# Editing a nanobody against a MazG-like protein

Our target was a bacterial NTP pyrophosphohydrolase MazG-like domain-containing protein: MGTGERSDMEDATGAGDRDSYATMLAAVQRFHDKHRFRETGGEELTYRIALMAEELGEISSCVTKGKDLEHLAEECADLFILLLGTAISARFDLRDAFWAKMERLMRREARMINGRIRVSEFRDT

Our starting binder was a nanobody of 115 residues: QLQLVESGGGLVQAGGSMRLSCAASRNTRTFEVGWHRQAPGKQRELVAKIVGSRTYYADSVKGRFTISRDNTKNTVYLQMNSLKVEDTAVYYCAAFRHFKAETYWGQGTQVTVSS

This is the structural model for those sequences.
């Protein structure tokens, strides 16, 4: 139990809770429940891919039309919400996928021994 | 940003049929598009909606009303069959993108079902 790692005033307001993946996913789940997306078609994967493609276009438009960073952040937040909702809709664990991917991306030639060994022998992935 | 214009309302005898149209100023493929209605003295209620390839109907119209979308004409339709006097209302087309908190309403079209 990590009771000493945070100030009690900021943590009492739930600030750390707000920032966790689990909390953000739960918020998106409540949003899906409020609008009954599962029952009414809002969770179909093909439809959600179209939503995300359109949203990426809106993010791109912020750059091409010179909109300010506030608008760009809003469009990025929209895409983030859609991505979490797609994980809910398609029932995959995006958090696990993220960490598995990050592990592969951050894996270096850790098996390179003494600065220079058969690097190609160890770094083929 | 999105304009919606309803048409097709009017007077119809009970048991008859009528088709409403909702013309949109752009493609609505990524919107939830629905028909709502408001009878005199009552609150506006959802009648039918279409999201992607799925449709939803209020229990009071299930089996009698059909919503459809023609993306080539940017138009959403409500086919109303076996009309009842209780279906008399102003019918509104609405489009939503909930993740953007965007809501657009048409001006409404009157449907009157006479016995």
């Amino acid at each position: 139990m990590g009771t000493g790692e945070r100030s009690d005033m900021e943590d009492a307001t739930g600030a750390g809770d707000r920032d966790s993946y689990a909390t953000m996913l739960a918020a998106v789940q409540r949003f899906h429940d409020k609008h009954r997306f599962r029952e009414t078609g809002g969770e179909e994967l093909t439809y959600r891919i179209a939503l995300m493609a359109e949203e990426l276009g809106e993010i791109s438009s912020c750059v091409t039309k010179g909109k300010d960073l506030e608008h760009l952040a809003e469009e990025c937040a929209d895409l983030f919400i859609l991505l979490l909702g797609t994980a809910i809709s398609a029932r995959f664990d995006l958090r696990d996928a993220f960490w598995a991917k990050m592990e592969r991306l951050m894996r270096r030639e850790a098996r390179m021994i003494n600065g220079r060994i058969r690097v190609s022998e160890f770094r083929d992935t | 940003q999105l304009q919606l214009v309803e048409s097709g309302g009017g007077l119809v005898q009970a048991g008859g049929s009528m088709r409403l149209s909702c013309a949109a100023s752009r493609n609505t493929r990524t919107f939830e598009v629905g028909w709502h209605r408001q009878a005199p003295g009552k609150q506006r209620e959802l009648v039918a909606k279409i999201v992607g390839s799925r449709t939803y109907y209020a229990d009071s119209v299930k089996g009698r009303f059909t919503i459809s979308r023609d993306n080539t004409k940017n138009t959403v339709y409500l086919q109303m069959n076996s009309l009842k006097v209780e279906d008399t209302a102003v019918y509104y087309c609405a489009a939503f993108r909930h993740f953007k908190a965007e809501t657009y309403w048409g001006q409404g079209t009157q449907v009157t079902v006479s016995s």

The site was mostly helical. It offered hydrophobic side chains such as F31, F37, I81 and L82, a loop carrying G41, G42 and E44, and many acids, including E54, E55, E58, E75 and D78. Numbering runs sequentially along each chain, with no antibody scheme. Every structure and binding outcome here came from computation rather than experiment.

## T30M

Let's begin in CDR1, where the binder's T30 lay against target A50, L51 and E54 and hydrogen-bonded to E54. The edit modeled here was T30M, and it appeared to impair binding. The variant could not be placed with confidence, so we can only infer that a longer side chain without a hydroxyl fitted poorly. The start remained the best design so far.

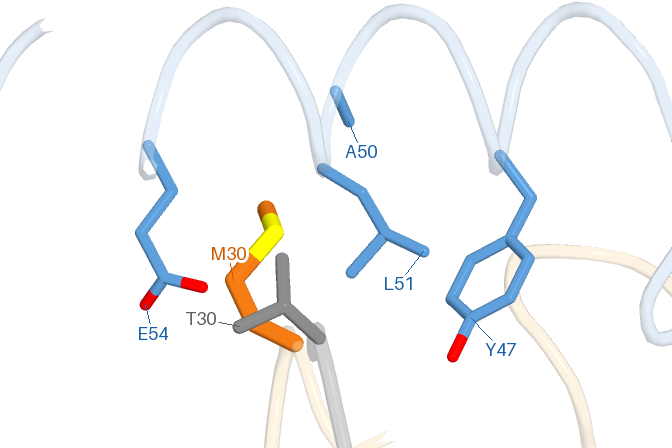
T30M beside target Y47, A50, L51 and E54, with the old side chain gray, the new one orange and target residues blue. These views use one predicted model apiece and draw its polar contacts as dashes; the text follows the consensus of the predictions, so the two can differ.

## R54E

In CDR2, R54 touched target G41 and hydrogen-bonded to the backbone of E39. Owing to R54E, the predicted complex weakened, and the edit was dropped. No reliable structure emerged, but glutamate cannot donate that hydrogen bond, and nearby target acids may have repelled it.

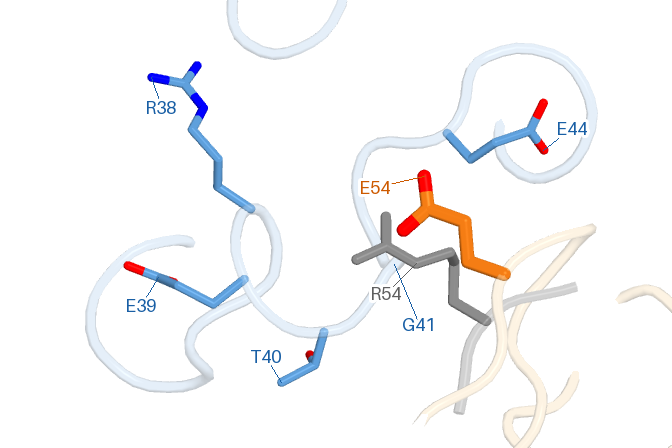
R54E near target E39, T40, G41 and E44.

## R97H

In CDR3, R97 formed a salt bridge with target E54. With R97H, predicted binding was on par with the best design so far. Histidine hydrogen-bonded to E54, perhaps making up for the bridge, while contacts elsewhere were both gained and lost. Arginine stayed.

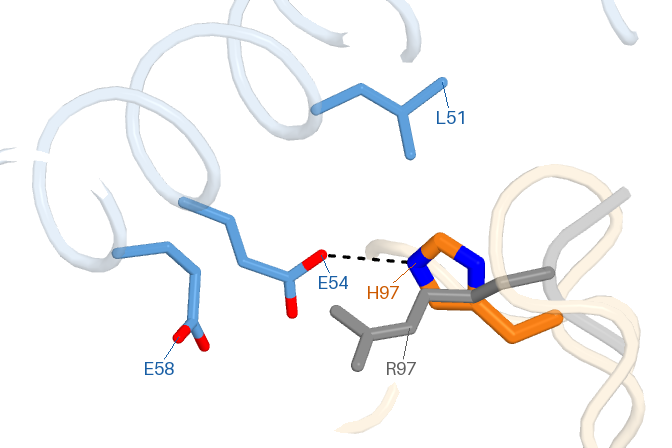
R97H with target L51, E54 and E58.

## S53L

Back in CDR2, S53 hydrogen-bonded to target E44. Introducing S53L was predicted to lower binding, so serine was retained. There was no dependable pose to inspect; plausibly, a bulky hydrocarbon made a poor replacement for a hydroxyl beside a carboxylate.

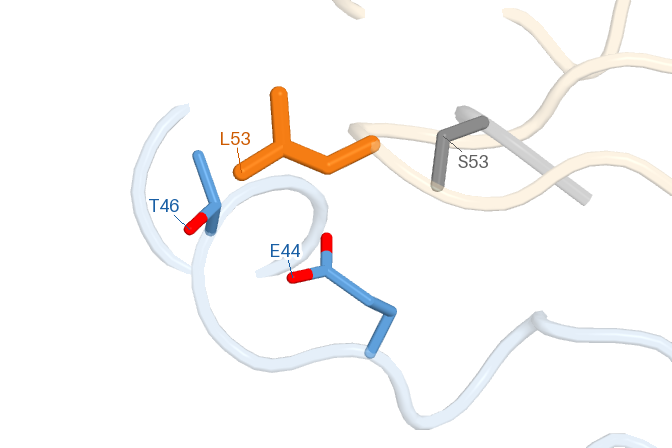
S53L beside target E44 and T46.

## F31L

The binder's own F31, in CDR1, only grazed target Y47. The F31L variant showed essentially unchanged binding in the prediction. Leucine also just brushed Y47, suggesting that this position contributed little to the interface. The edit was not kept.

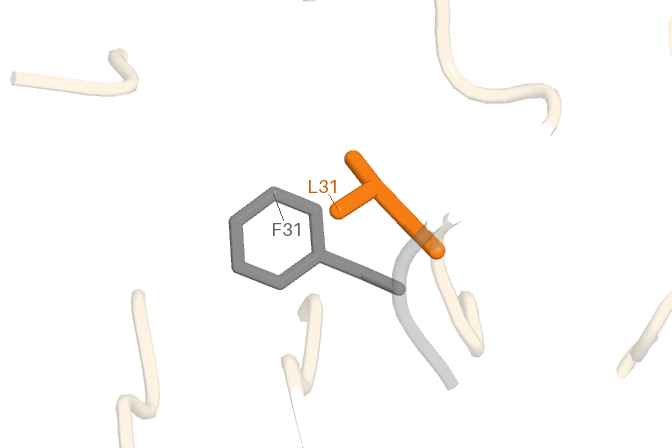
The binder's F31L edit, with no target residue near enough to draw.

## V51L

Now to V51 in CDR2, which rested against target G41 and Y47. Following V51L, the modeled complex showed improved binding, and this became the best design so far.

Leucine kept those partners and also reached target T40 and G42, while binder R54 replaced binder K49 against T40. Glycines leave their backbone exposed, and the longer side chain probably covered that surface more fully.

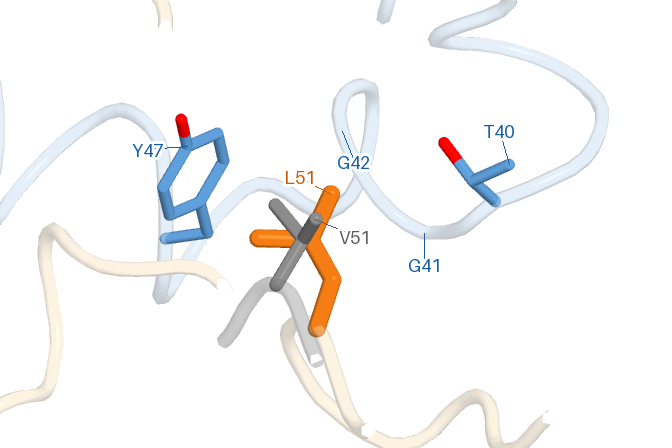
V51L against target T40, G41, G42 and Y47.

## L51T

The binder's L51 now spanned target T40, G41, G42 and Y47. Here we have L51T, which appeared to impair binding in the model. Threonine touched only G41 and Y47, as the similarly shaped valine had. It presumably lacked the reach, and leucine stayed.

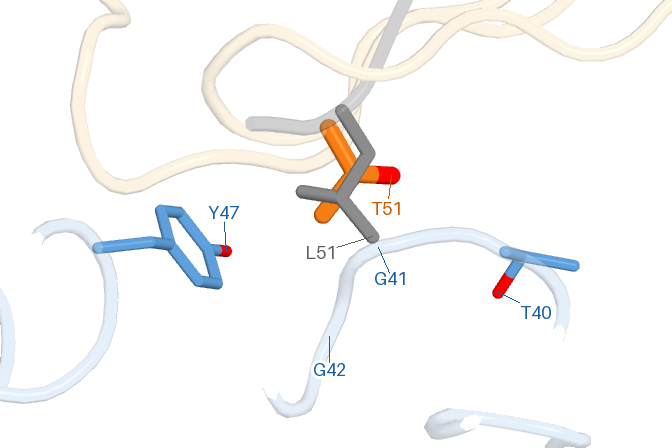
L51T against target T40, G41, G42 and Y47.

## L51I

What about an isomer of that same leucine, facing the same target loop and Y47? With L51I, the computed complex weakened, and leucine was again retained.

Isoleucine reached target T40, G41 and Y47 but missed G42, and among other shifts, binder S53 lost its backbone hydrogen bond to target E44. Valine, threonine and isoleucine all branch next to the backbone, so shape seems to have mattered beyond hydrophobicity.

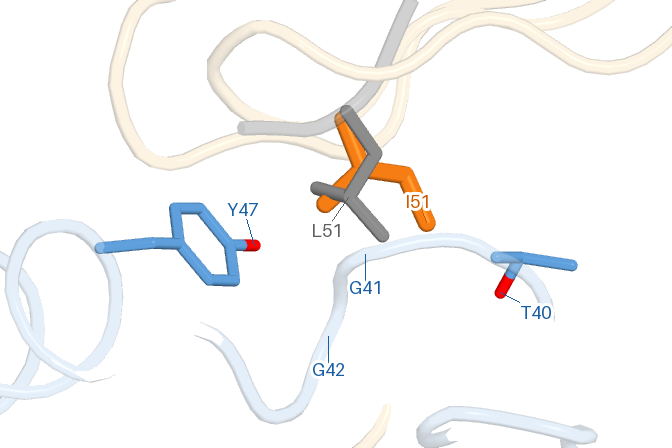
L51I against target T40, G41, G42 and Y47.

## K100G

In CDR3, K100 made salt bridges with target E55, E75 and D78. The K100G binder was predicted to be far looser than the best design so far and was set aside. Its placement was uncertain, but glycine removed the positive charge from this acidic cluster and may also have made the loop floppier.

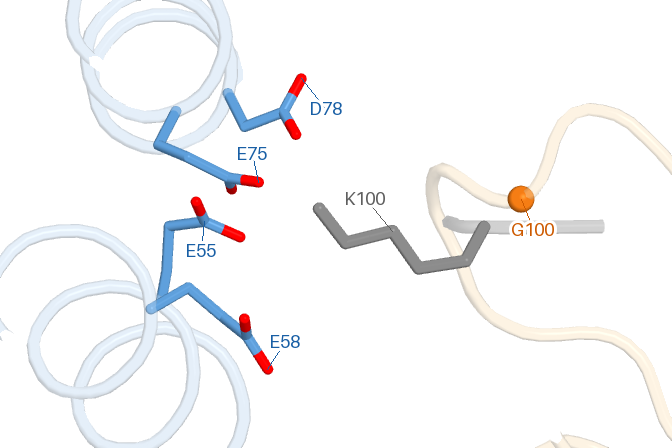
K100G with target E55, E58, E75 and D78.

## F99S

Next door, the binder's F99 nestled against target F31, D78, I81 and L82. Introducing F99S lowered predicted binding. Serine kept only L82, and although neighboring residues gained contacts with target Y47, binder S53 lost its hydrogen bonds to E44. A small polar group probably left the hydrophobic patch underfilled. Phenylalanine stayed.

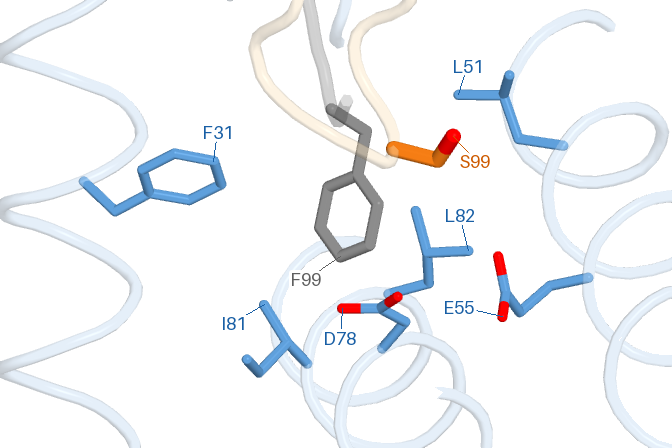
F99S among target F31, D78, I81 and L82.

## E32D and F99G

This variant paired E32D, at a CDR1 residue with no steady target contact, with F99G, at the phenylalanine on that hydrophobic patch. It showed greatly reduced binding in the prediction and gave no trustworthy pose. Lost packing at position 99 would fit the serine result, but we cannot separate the edits. Neither was carried forward.

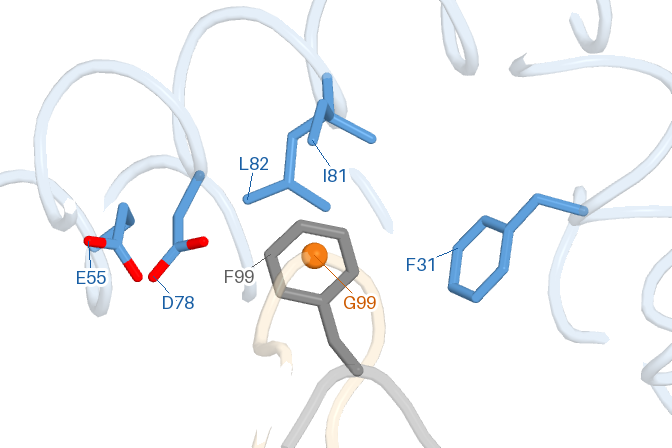
F99G with target F31, D78, I81 and L82.

## G52S

In CDR2, G52 made only glancing contact with target G41 and E44. Following G52S, the complex showed improved predicted binding, and the edit joined V51L in the best design so far.

Serine hydrogen-bonded to target E44 and packed against E44 and Y47. There was apparently room for a small side chain to make contacts that glycine could not.

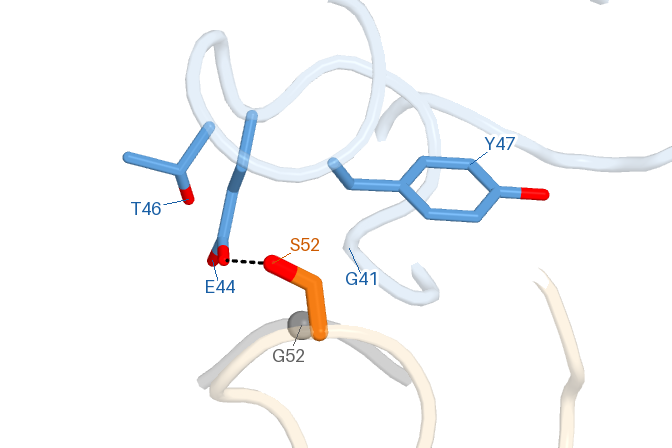
G52S beside target G41, E44, T46 and Y47.

## K100Y

We return to the binder's K100, still bridging target E55, E75 and D78. When K100Y was modeled, it appeared to impair binding severely. Tyrosine managed a hydrogen bond to E55, but the salt bridges were gone. Taken with glycine, this suggests that the cluster needed charge, which bulk could not replace. Lysine remained.

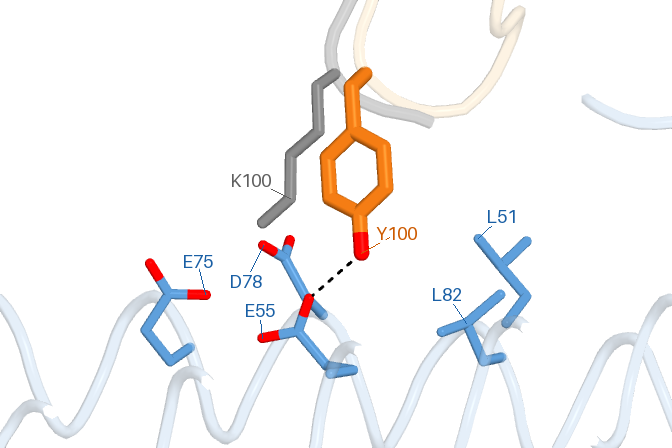
K100Y facing target E55, E75 and D78.

## F99W

In the best design so far, F99 touched target F31 and L82. Owing to F99W, the modeled complex weakened, and the edit was dropped.

Yet tryptophan kept those contacts, added target L51 and D78, and hydrogen-bonded to E55, while binder S52 lost its packing on E44. These contacts do not readily explain the result, though the larger ring may have been awkward to accommodate.

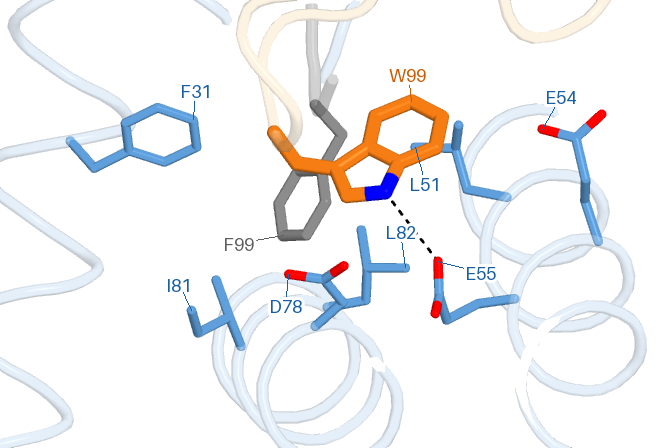
F99W among target F31, L51, E55, D78 and L82.

## T30Y and F99W

Here T30Y replaced the threonine on target A50, L51 and E54, while F99W replaced the phenylalanine on target F31 and L82. The binder was computed to be far looser than the best design so far, with no reliable placement, and was not kept. The drop exceeded that of F99W alone, so tyrosine probably added a penalty, perhaps through crowding.

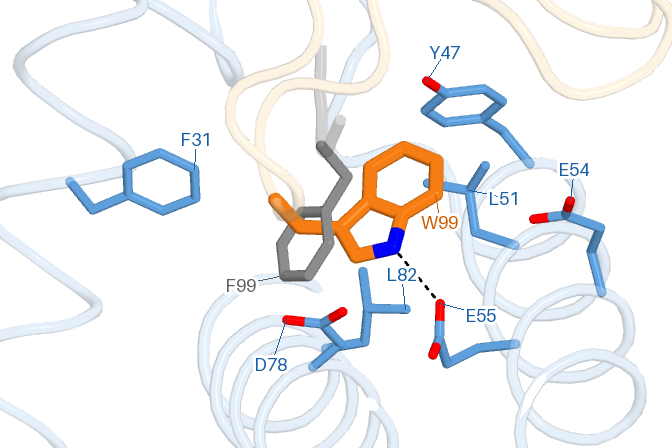
F99W in the paired variant, with target F31, E55, D78 and L82.

## T30R and K100H

Binder T30 hydrogen-bonded to target E54, and binder K100 paired with E55, E75 and D78. Introducing T30R with K100H was predicted to lower binding sharply, and both were discarded. No convincing pose was found. Arginine may have been too large, and histidine is short and mostly neutral, but neither edit was tested alone.

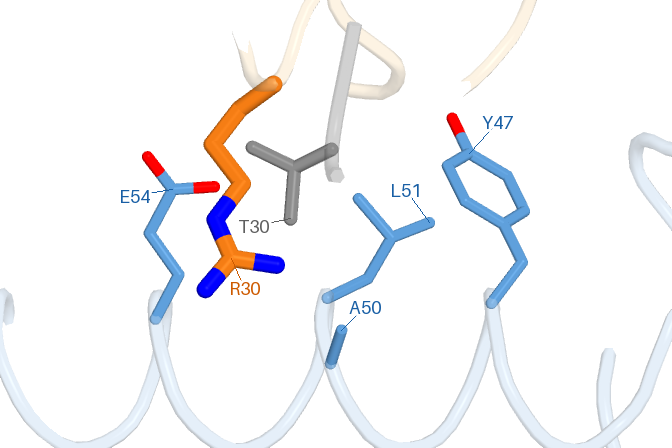
T30R beside target Y47, A50, L51 and E54.

## H98F and F99M

In CDR3, H98 lay against target H35 and F37 and hydrogen-bonded to H35, while F99 touched target F31 and L82. The variant with H98F and F99M showed improved predicted binding and became the best design so far.

F98 still packed against H35 and F37, without the hydrogen bond, and M99 contacted target F31, D78, I81 and L82. Elsewhere, binder R29 reached target A50, and binder S52 reached G41. A nonpolar ring beside a flexible methionine may have matched this surface better, although the credit belongs to the pair.

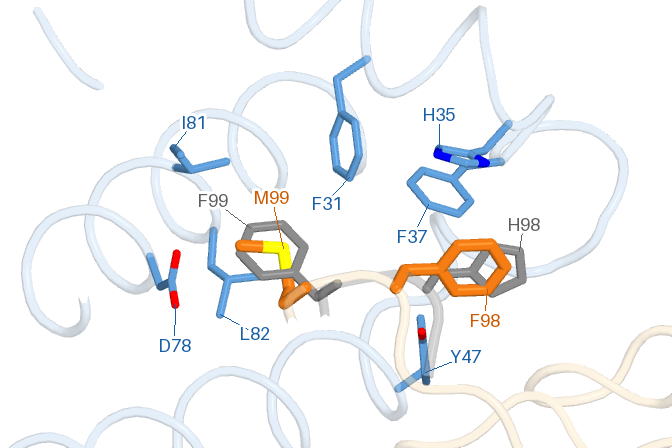
H98F and F99M with target F31, H35, F37, D78, I81 and L82.

## S52A

The binder's S52 now touched target G41, E44 and Y47 and hydrogen-bonded to E44. Following S52A, the complex showed about the same computed binding. Alanine preserved the packing without the hydrogen bond, so the earlier gain over glycine probably owed more to filling space or steadying the loop than to the hydroxyl. Serine stayed.

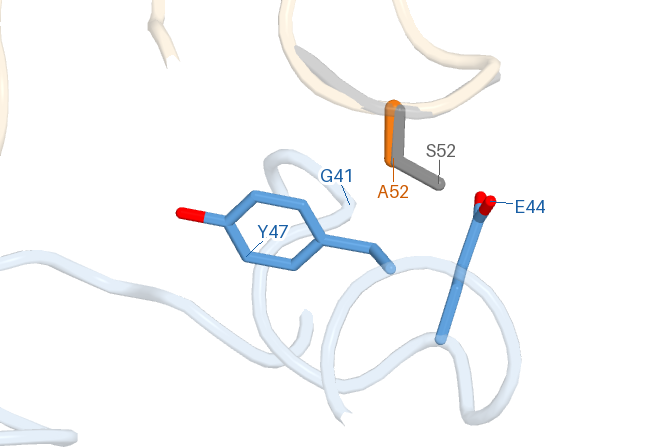
S52A beside target G41, E44 and Y47.

## V51L, G52S, H98F and F99M together

The best design overall carried these four edits. It was predicted to bind far better than the start, with a confidently modeled interface.

Here is its sequence: QLQLVESGGGLVQAGGSMRLSCAASRNTRTFEVGWHRQAPGKQRELVAKILSSRTYYADSVKGRFTISRDNTKNTVYLQMNSLKVEDTAVYYCAAFRFMKAETYWGQGTQVTVSS

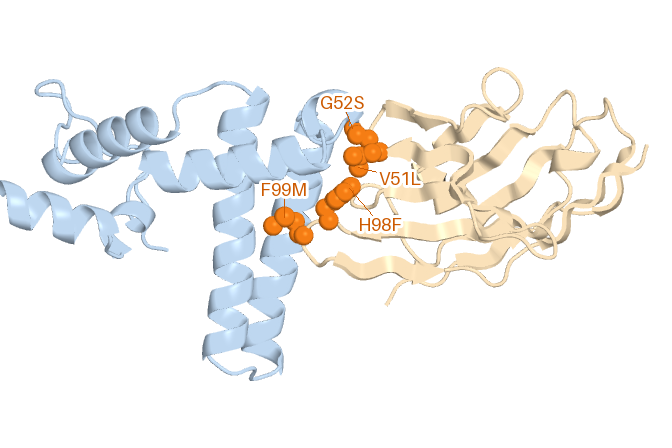
The whole final complex, with the target pale blue, the binder pale orange and side chains that differ from the start as orange spheres.

So what does this target want from a binder? The predictions favored positive charge facing its acids, above all K100 against target E55, E75 and D78. Binder R26 and R97 paired with target E54, though histidine was tolerated at 97, and binder R54 paired with E44.

They also favored well-fitted packing: leucine at binder position 51 over the target's glycine loop, serine or alanine at 52, and F98 together with M99 on the hydrophobic patch. Small hydroxyl residues were preferred at 30 and 53, where they hydrogen-bonded to target E54 and E44, respectively.

The choices to avoid, by these predictions, were losing the charge at binder position 100, an acid at 54, bulk at 30 or 53, branching next to the backbone at 51, and either a tiny side chain or tryptophan at 99.